Designing a minibinder against peptidase M15

The target was peptidase M15 from Bacteroidales, with this sequence: MNPFPVREPEREKLSEHFTITEMSRSATAIRHGWDNKPTELAVVNLRLLCENVLEPLRRRFGVLRITSGYRSKKVNEAVGGAEFSQHLYGEAADIFVPNAEVGKKMFDFIRQTLPYDQLIYECRRRDNAQWIHVSYSIEHLRRQHFMHYEMPDNSAKALRKVG

Its site combined a helical face bearing L41, V44, R47 and L48 with a loop running from Y136 to R143.

The starting binder was a 68-residue design with three helices: MYKFSLEELVDVSARAFGRRLAAEIKRGASPEEIAEIRLEGAETFLYIYYRQQGASDEEARRRAEELR

Computed backbone of the complex, before any changes:
Amino acid sequence: MNPFPVREPEREKLSEHFTITEMSRSATAIRHGWDNKPTELAVVNLRLLCENVLEPLRRRFGVLRITSGYRSKKVNEAVGGAEFSQHLYGEAADIFVPNAEVGKKMFDFIRQTLPYDQLIYECRRRDNAQWIHVSYSIEHLRRQHFMHYEMPDNSAKALRKVG
Amino acid sequence: MYKFSLEELVDVSARAFGRRLAAEIKRGASPEEIAEIRLEGAETFLYIYYRQQGASDEEARRRAEELR
């Protein structure tokens, strides 16, 4: 009889620098006492995203601040996410952008060099928060990109749509 | 770099396809649109598989497109 059972190491790592804990961290879940543990399928999707997008991005720009990765249905609803958000399936991550110069460089690097499904540069008007939303899907790598930078570009976006 | 087994890739692909198909049917996708969804999924699967085996981006795209 083993009086001190050895705990089997849990496979916490998704890739060289990313873990399940980091990619599922949610202040919203903590505030509500909700579980935000990814399903097994979401873990595989997260690993695909980390290996194919986040690790190359980290190699180029250094440590990334992931503000949102996997979201349970409750978390997604509470943060106002879309009903079929790729975050629900571990296919997407939001990456903090400290300023427009860094954000543009990160966005352009992903757009020009990495496989991705959706790539969105976001700037939220109410608090000027900026982030990059990037996704990777085994079903499609559409390489669709959008810029939603509202400060001084609102008029420029309107002009481009008219012209 | 972690390499996904064929079984892992097939499983992830099948579940992602099922999810996507359900959403598209709910939106009223036509039989032609559903056929394209299946083909796009198969192409993407093969692209990822070949890249993992060491093919260049160009070679992986070319091999995947042979499905069409």

All structures and binding outcomes described here came from computation, and none was measured. Each step edited the running best, initially this design, and was compared with it.

The first step, T44K, was expected to reduce affinity sharply. T44, in the binder's second helix, had rested against target I138, E139, H140 and L141. With lysine, the binder could not be placed reliably, suggesting that a long, charged chain did not fit against this loop.

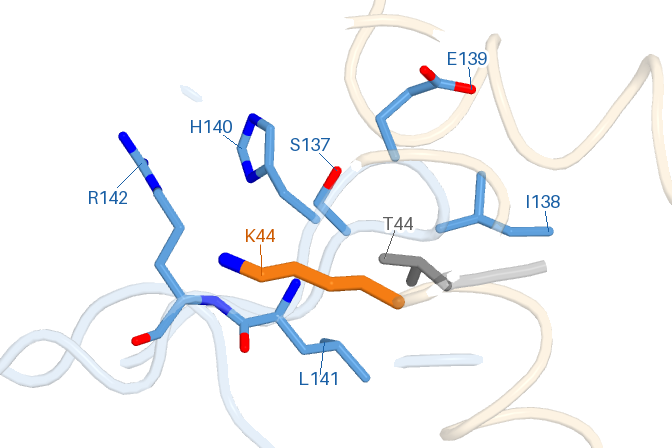
T44K overlaid on the earlier pose beside target S137 to R142, with the old side chain gray, the new one orange and target residues blue. Throughout, dashed lines are the polar contacts of just the one model drawn; only those that persist from model to model count as bonds in the text.

Pairing R19T with T44Y gave what was expected to be a far weaker binder. R19, in the binder's first helix, had contacted target Y89 and formed a salt bridge with E91. No dependable complex emerged, and either the lost charge or the bulky ring could have been responsible.

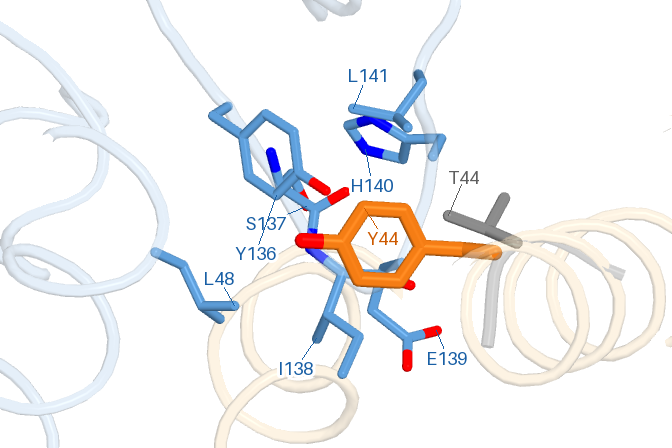
T44Y overlaid on the earlier pose, with target L48 and Y136 to L141.

R19M and I48M together were expected to reduce affinity greatly. Binder I48, in the second helix, had sat among target Y136, I138 and L141. Methionine is hydrophobic but offers neither isoleucine's branching nor arginine's charge. The binding mode became uncertain, and the two effects could not be separated.

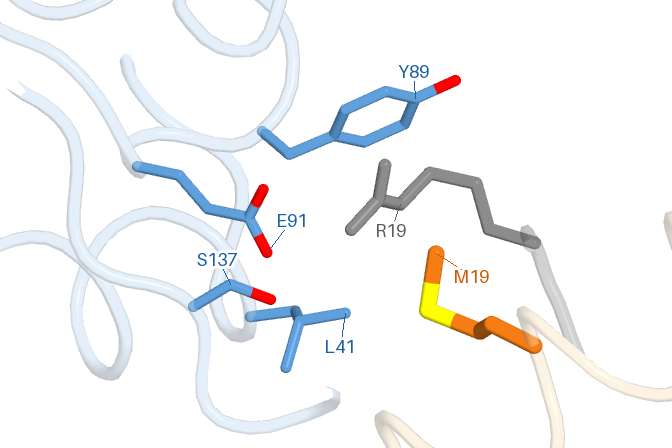
R19M with target L41, Y89, E91 and S137.

Next came E40R with T44R, expected to make a much weaker binder. Both original second-helix residues had touched target H140, and the variant had no convincing placement. Two long cations near target R142 may have brought both crowding and repulsion.

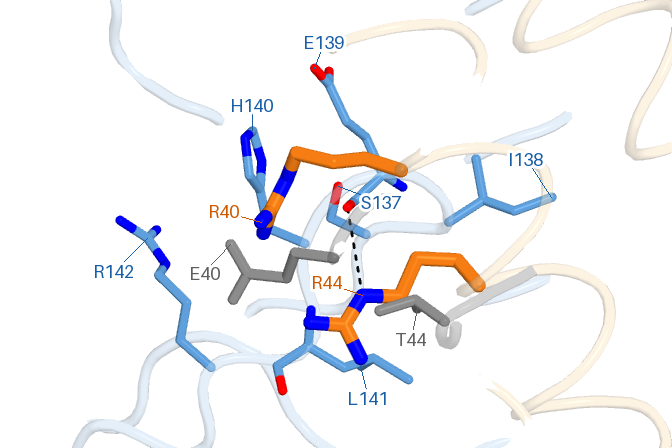
T44R and E40R beside target S137 to R142.

The combination of L9R and R61L was expected to reduce affinity steeply. Binder L9, in the first helix, had grazed target I138, while R61, in the third, lay against the like-charged target R143. Any relief of that repulsion may have been outweighed by putting a charge near I138, but the modelled complex was too uncertain to tell.

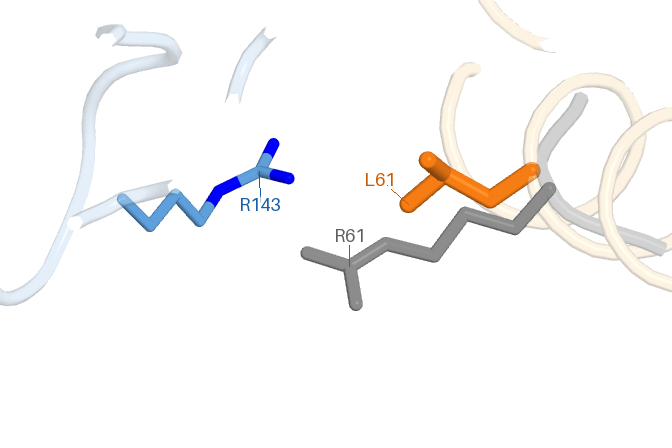
R61L overlaid on the earlier pose beside target R143.

With E40K alone, the design was expected to be a far weaker binder. The glutamate had lain against target H140, and the lysine variant could not be positioned with confidence. This suggested that positive charge was unwelcome near target H140 and R142.

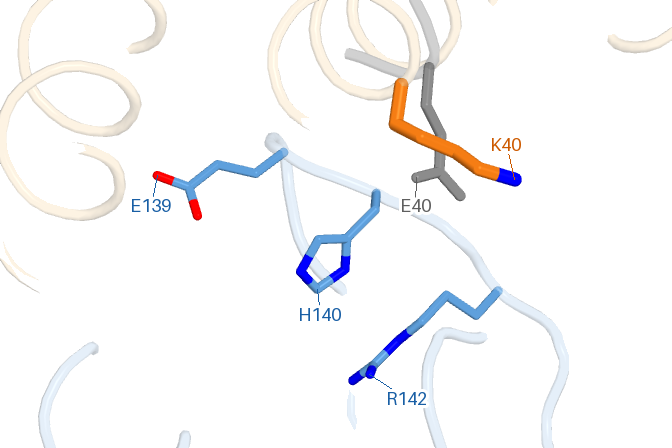
E40K with target E139, H140 and R142.

F17L and A23R, both in the first helix, were expected to enhance affinity, and the pair entered the running best. Binder position 17 only brushed target E139 before and after, whereas R23 reached target F84 from a position that had made no lasting contact. Arginine can lie favorably against an aromatic ring, a plausible source of the gain, although neither edit was tested alone.

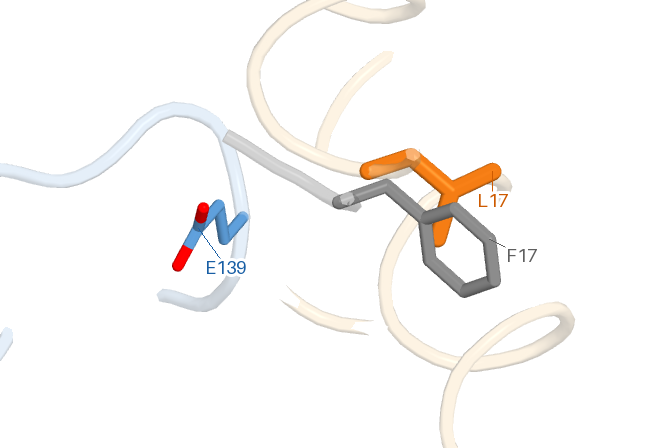
F17L beside target E139.

A16K with R23V was expected to reduce affinity severely. Binder A16 had sat against target E139, and R23 against F84; afterwards there was no trustworthy arrangement to inspect. Lysine might seem a natural partner for glutamate, but the space may have admitted only a small residue, and valine was perhaps too short to reach F84.

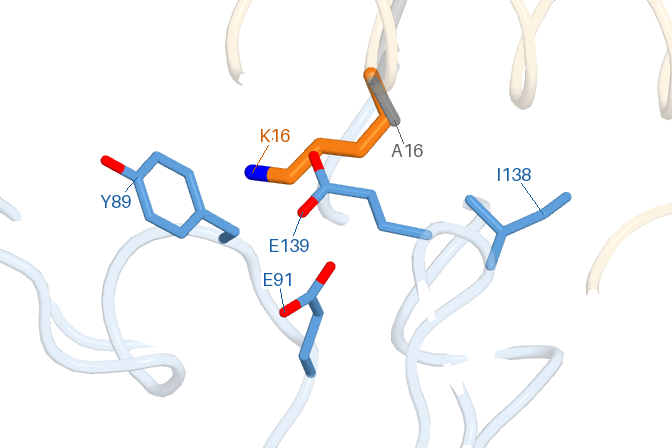
A16K overlaid on the earlier pose, with target Y89, E91, I138 and E139.

The variant carrying M1A and V12L was expected to be a much weaker binder. At the binder's N-terminus, M1 had contacted target S15, while alanine merely skimmed target E51. In the first helix, L12 kept valine's contacts with target L41 and V44 and added L48 and I138, but binder D57 lost its salt bridge to target R143. The larger residue may have wedged the surfaces apart, though M1A could also have contributed.

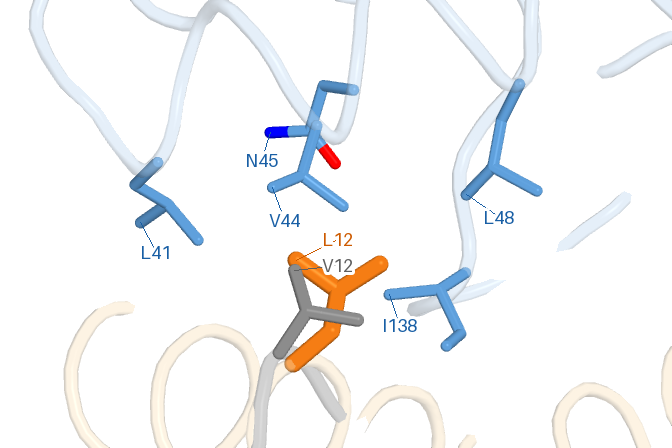
V12L among target L41, V44, N45, L48 and I138.

F4L with E66R was expected to leave affinity about unchanged, so the running best stood. In the binder's N-terminal loop, leucine retained contact with target V44 and L48 but not R47, suggesting that the aromatic ring was dispensable. Binder position 66, in the third helix, had no persistent partner either way.

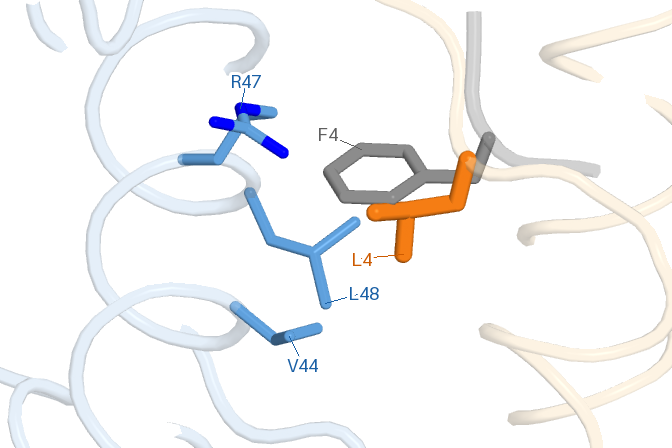
F4L with target V44, R47 and L48.

T44S was expected to reduce affinity. Serine hydrogen-bonded to the backbone of target I138 and still touched E139, but gave up threonine's packing against H140 and L141. Binder L9 and S13 gained contacts, while R20, E40 and D57 each lost an interaction. Threonine's methyl group apparently helped seat the helix on the loop.

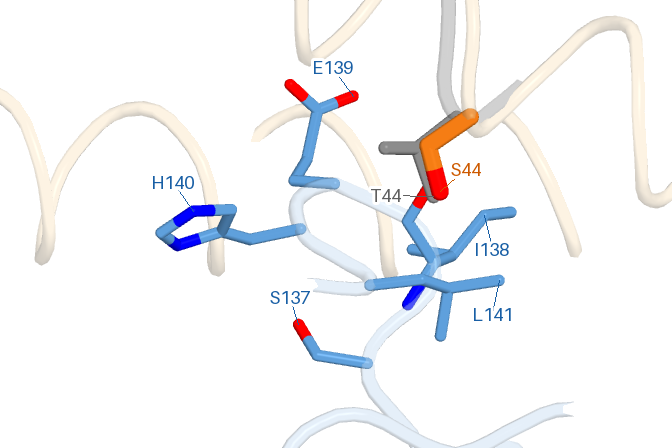
T44S beside target S137 to L141.

Introducing R23Q and Y47Q was expected to yield a weaker binder. Q23 still reached target F84. Binder Y47, in the second helix, had lain against target P115 and L141 and hydrogen-bonded to R143, and glutamine kept none of this. The salt bridge from binder D57 also disappeared. Despite some new contacts elsewhere, losing the ring seemed the likelier cost, though R23Q could not be excluded.

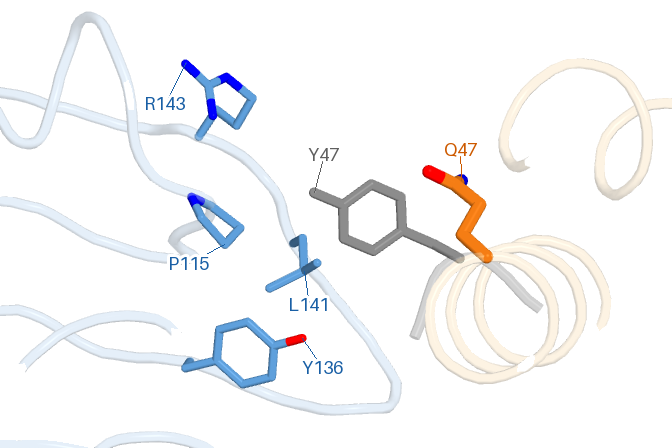
Y47Q with target P115, Y136, L141 and R143.

F4V was expected to enhance affinity and was carried forward. Valine preserved the contacts with target V44, R47 and L48, and nearby binder Y2 now settled against target K13, L14 and S15. A compact, beta-branched residue may have positioned the N-terminal loop better than either phenylalanine or leucine.

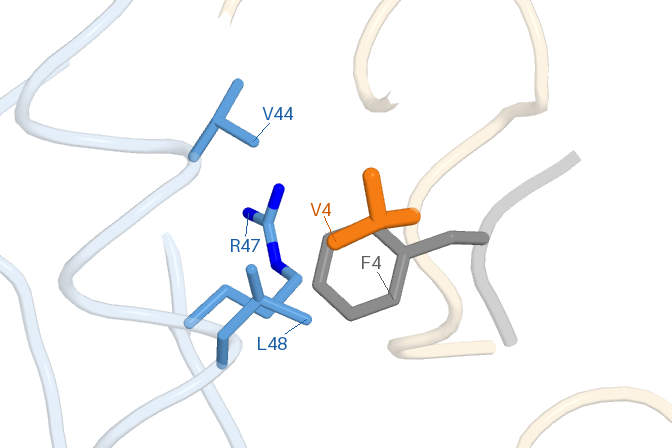
F4V with target V44, R47 and L48.

With V12A and R51T, the design was expected to be a stronger binder, and it became the running best. Binder V12 had pressed against target V44 and I138; alanine only lightly touched these, L41 and N45. In the second helix, T51 just reached target N52, where arginine had made no stable contact. The contacts did not readily explain the gain, though smaller side chains may have allowed a closer approach.

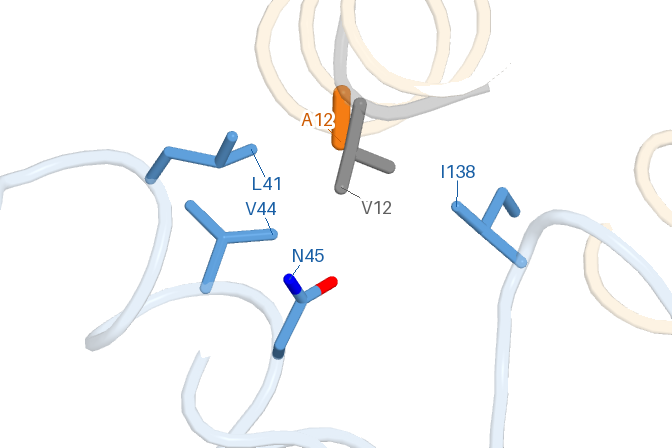
V12A among target L41, V44, N45 and I138.

The single edit I48A was expected to reduce affinity. Isoleucine had nestled against target Y136 and I138, which alanine scarcely reached. Binder R20 gained a salt bridge to target E139 and a hydrogen bond to H140, apparently too little to replace the hydrophobic packing.

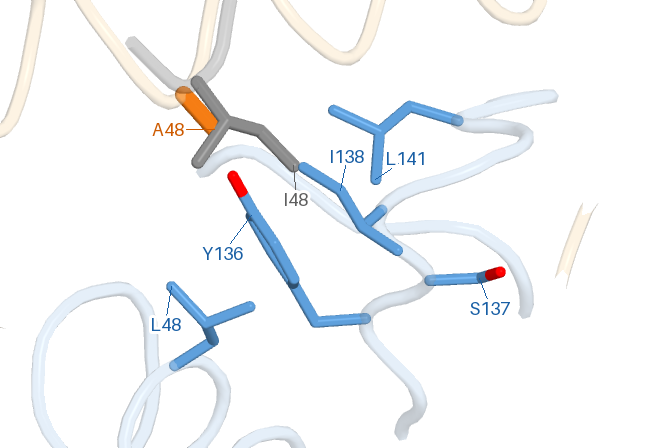
I48A with target L48, Y136, S137, I138 and L141.

E8L together with I48F was expected to make a far weaker binder. The binder shifted, its first-helix position 8 moving from target V44 to target E40, while F48 held target I138 but lost Y136. Binder D11, L17 and R20 gained contacts, but Y2 left target E16 and V4 left target R47 and L48. The ring may have been too bulky, although either edit could have driven the shift.

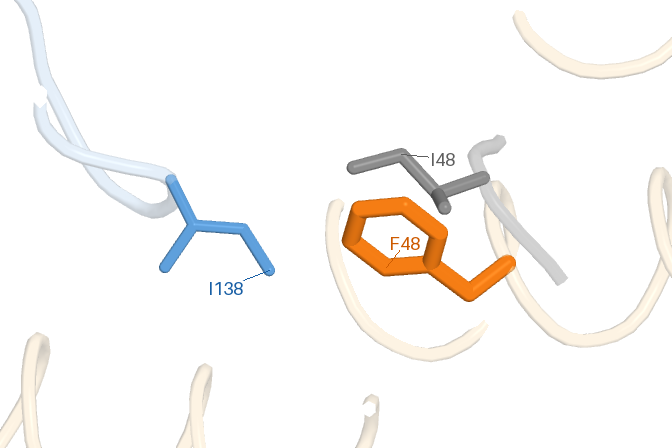
I48F beside target I138, with the old binder overlaid on the new pose.

The best design overall carried F4V, V12A, F17L, A23R and R51T. It was expected to be a far stronger binder than the start, and its interface was modelled with confidence.

Its sequence was: MYKVSLEELVDASARALGRRLAREIKRGASPEEIAEIRLEGAETFLYIYYTQQGASDEEARRRAEELR

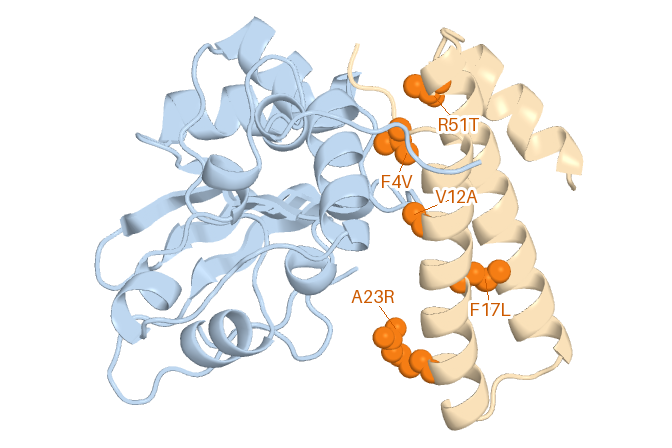
The whole final complex, with the target pale blue, the binder pale orange and side chains that differ from the start as orange spheres.

Against this target, the predictions favored a second helix fitted closely to the loop around target I138. That meant threonine at binder position 44, glutamate at 40 against target H140, tyrosine at 47 against target P115 and L141, and isoleucine at 48 against target Y136 and I138. Single edits supported the choices at 40, 44 and 48. On the target's helical face they favored valine at binder position 4, with Y2 resting on the target's K13 to E16 loop.

Along the binder's first helix, where the evidence came from paired edits, they favored small residues at 12 and 16, arginine at 23 against target F84, and arginine at 19, which in the best design contacted target Y89 and formed a salt bridge with E139. They disfavored lysine at binder position 40, lysine or serine at 44, and alanine at 48. Less directly, they argued against arginine at 9, 40 or 44, aromatic rings at 44 or 48, and added bulk at 12 or 16.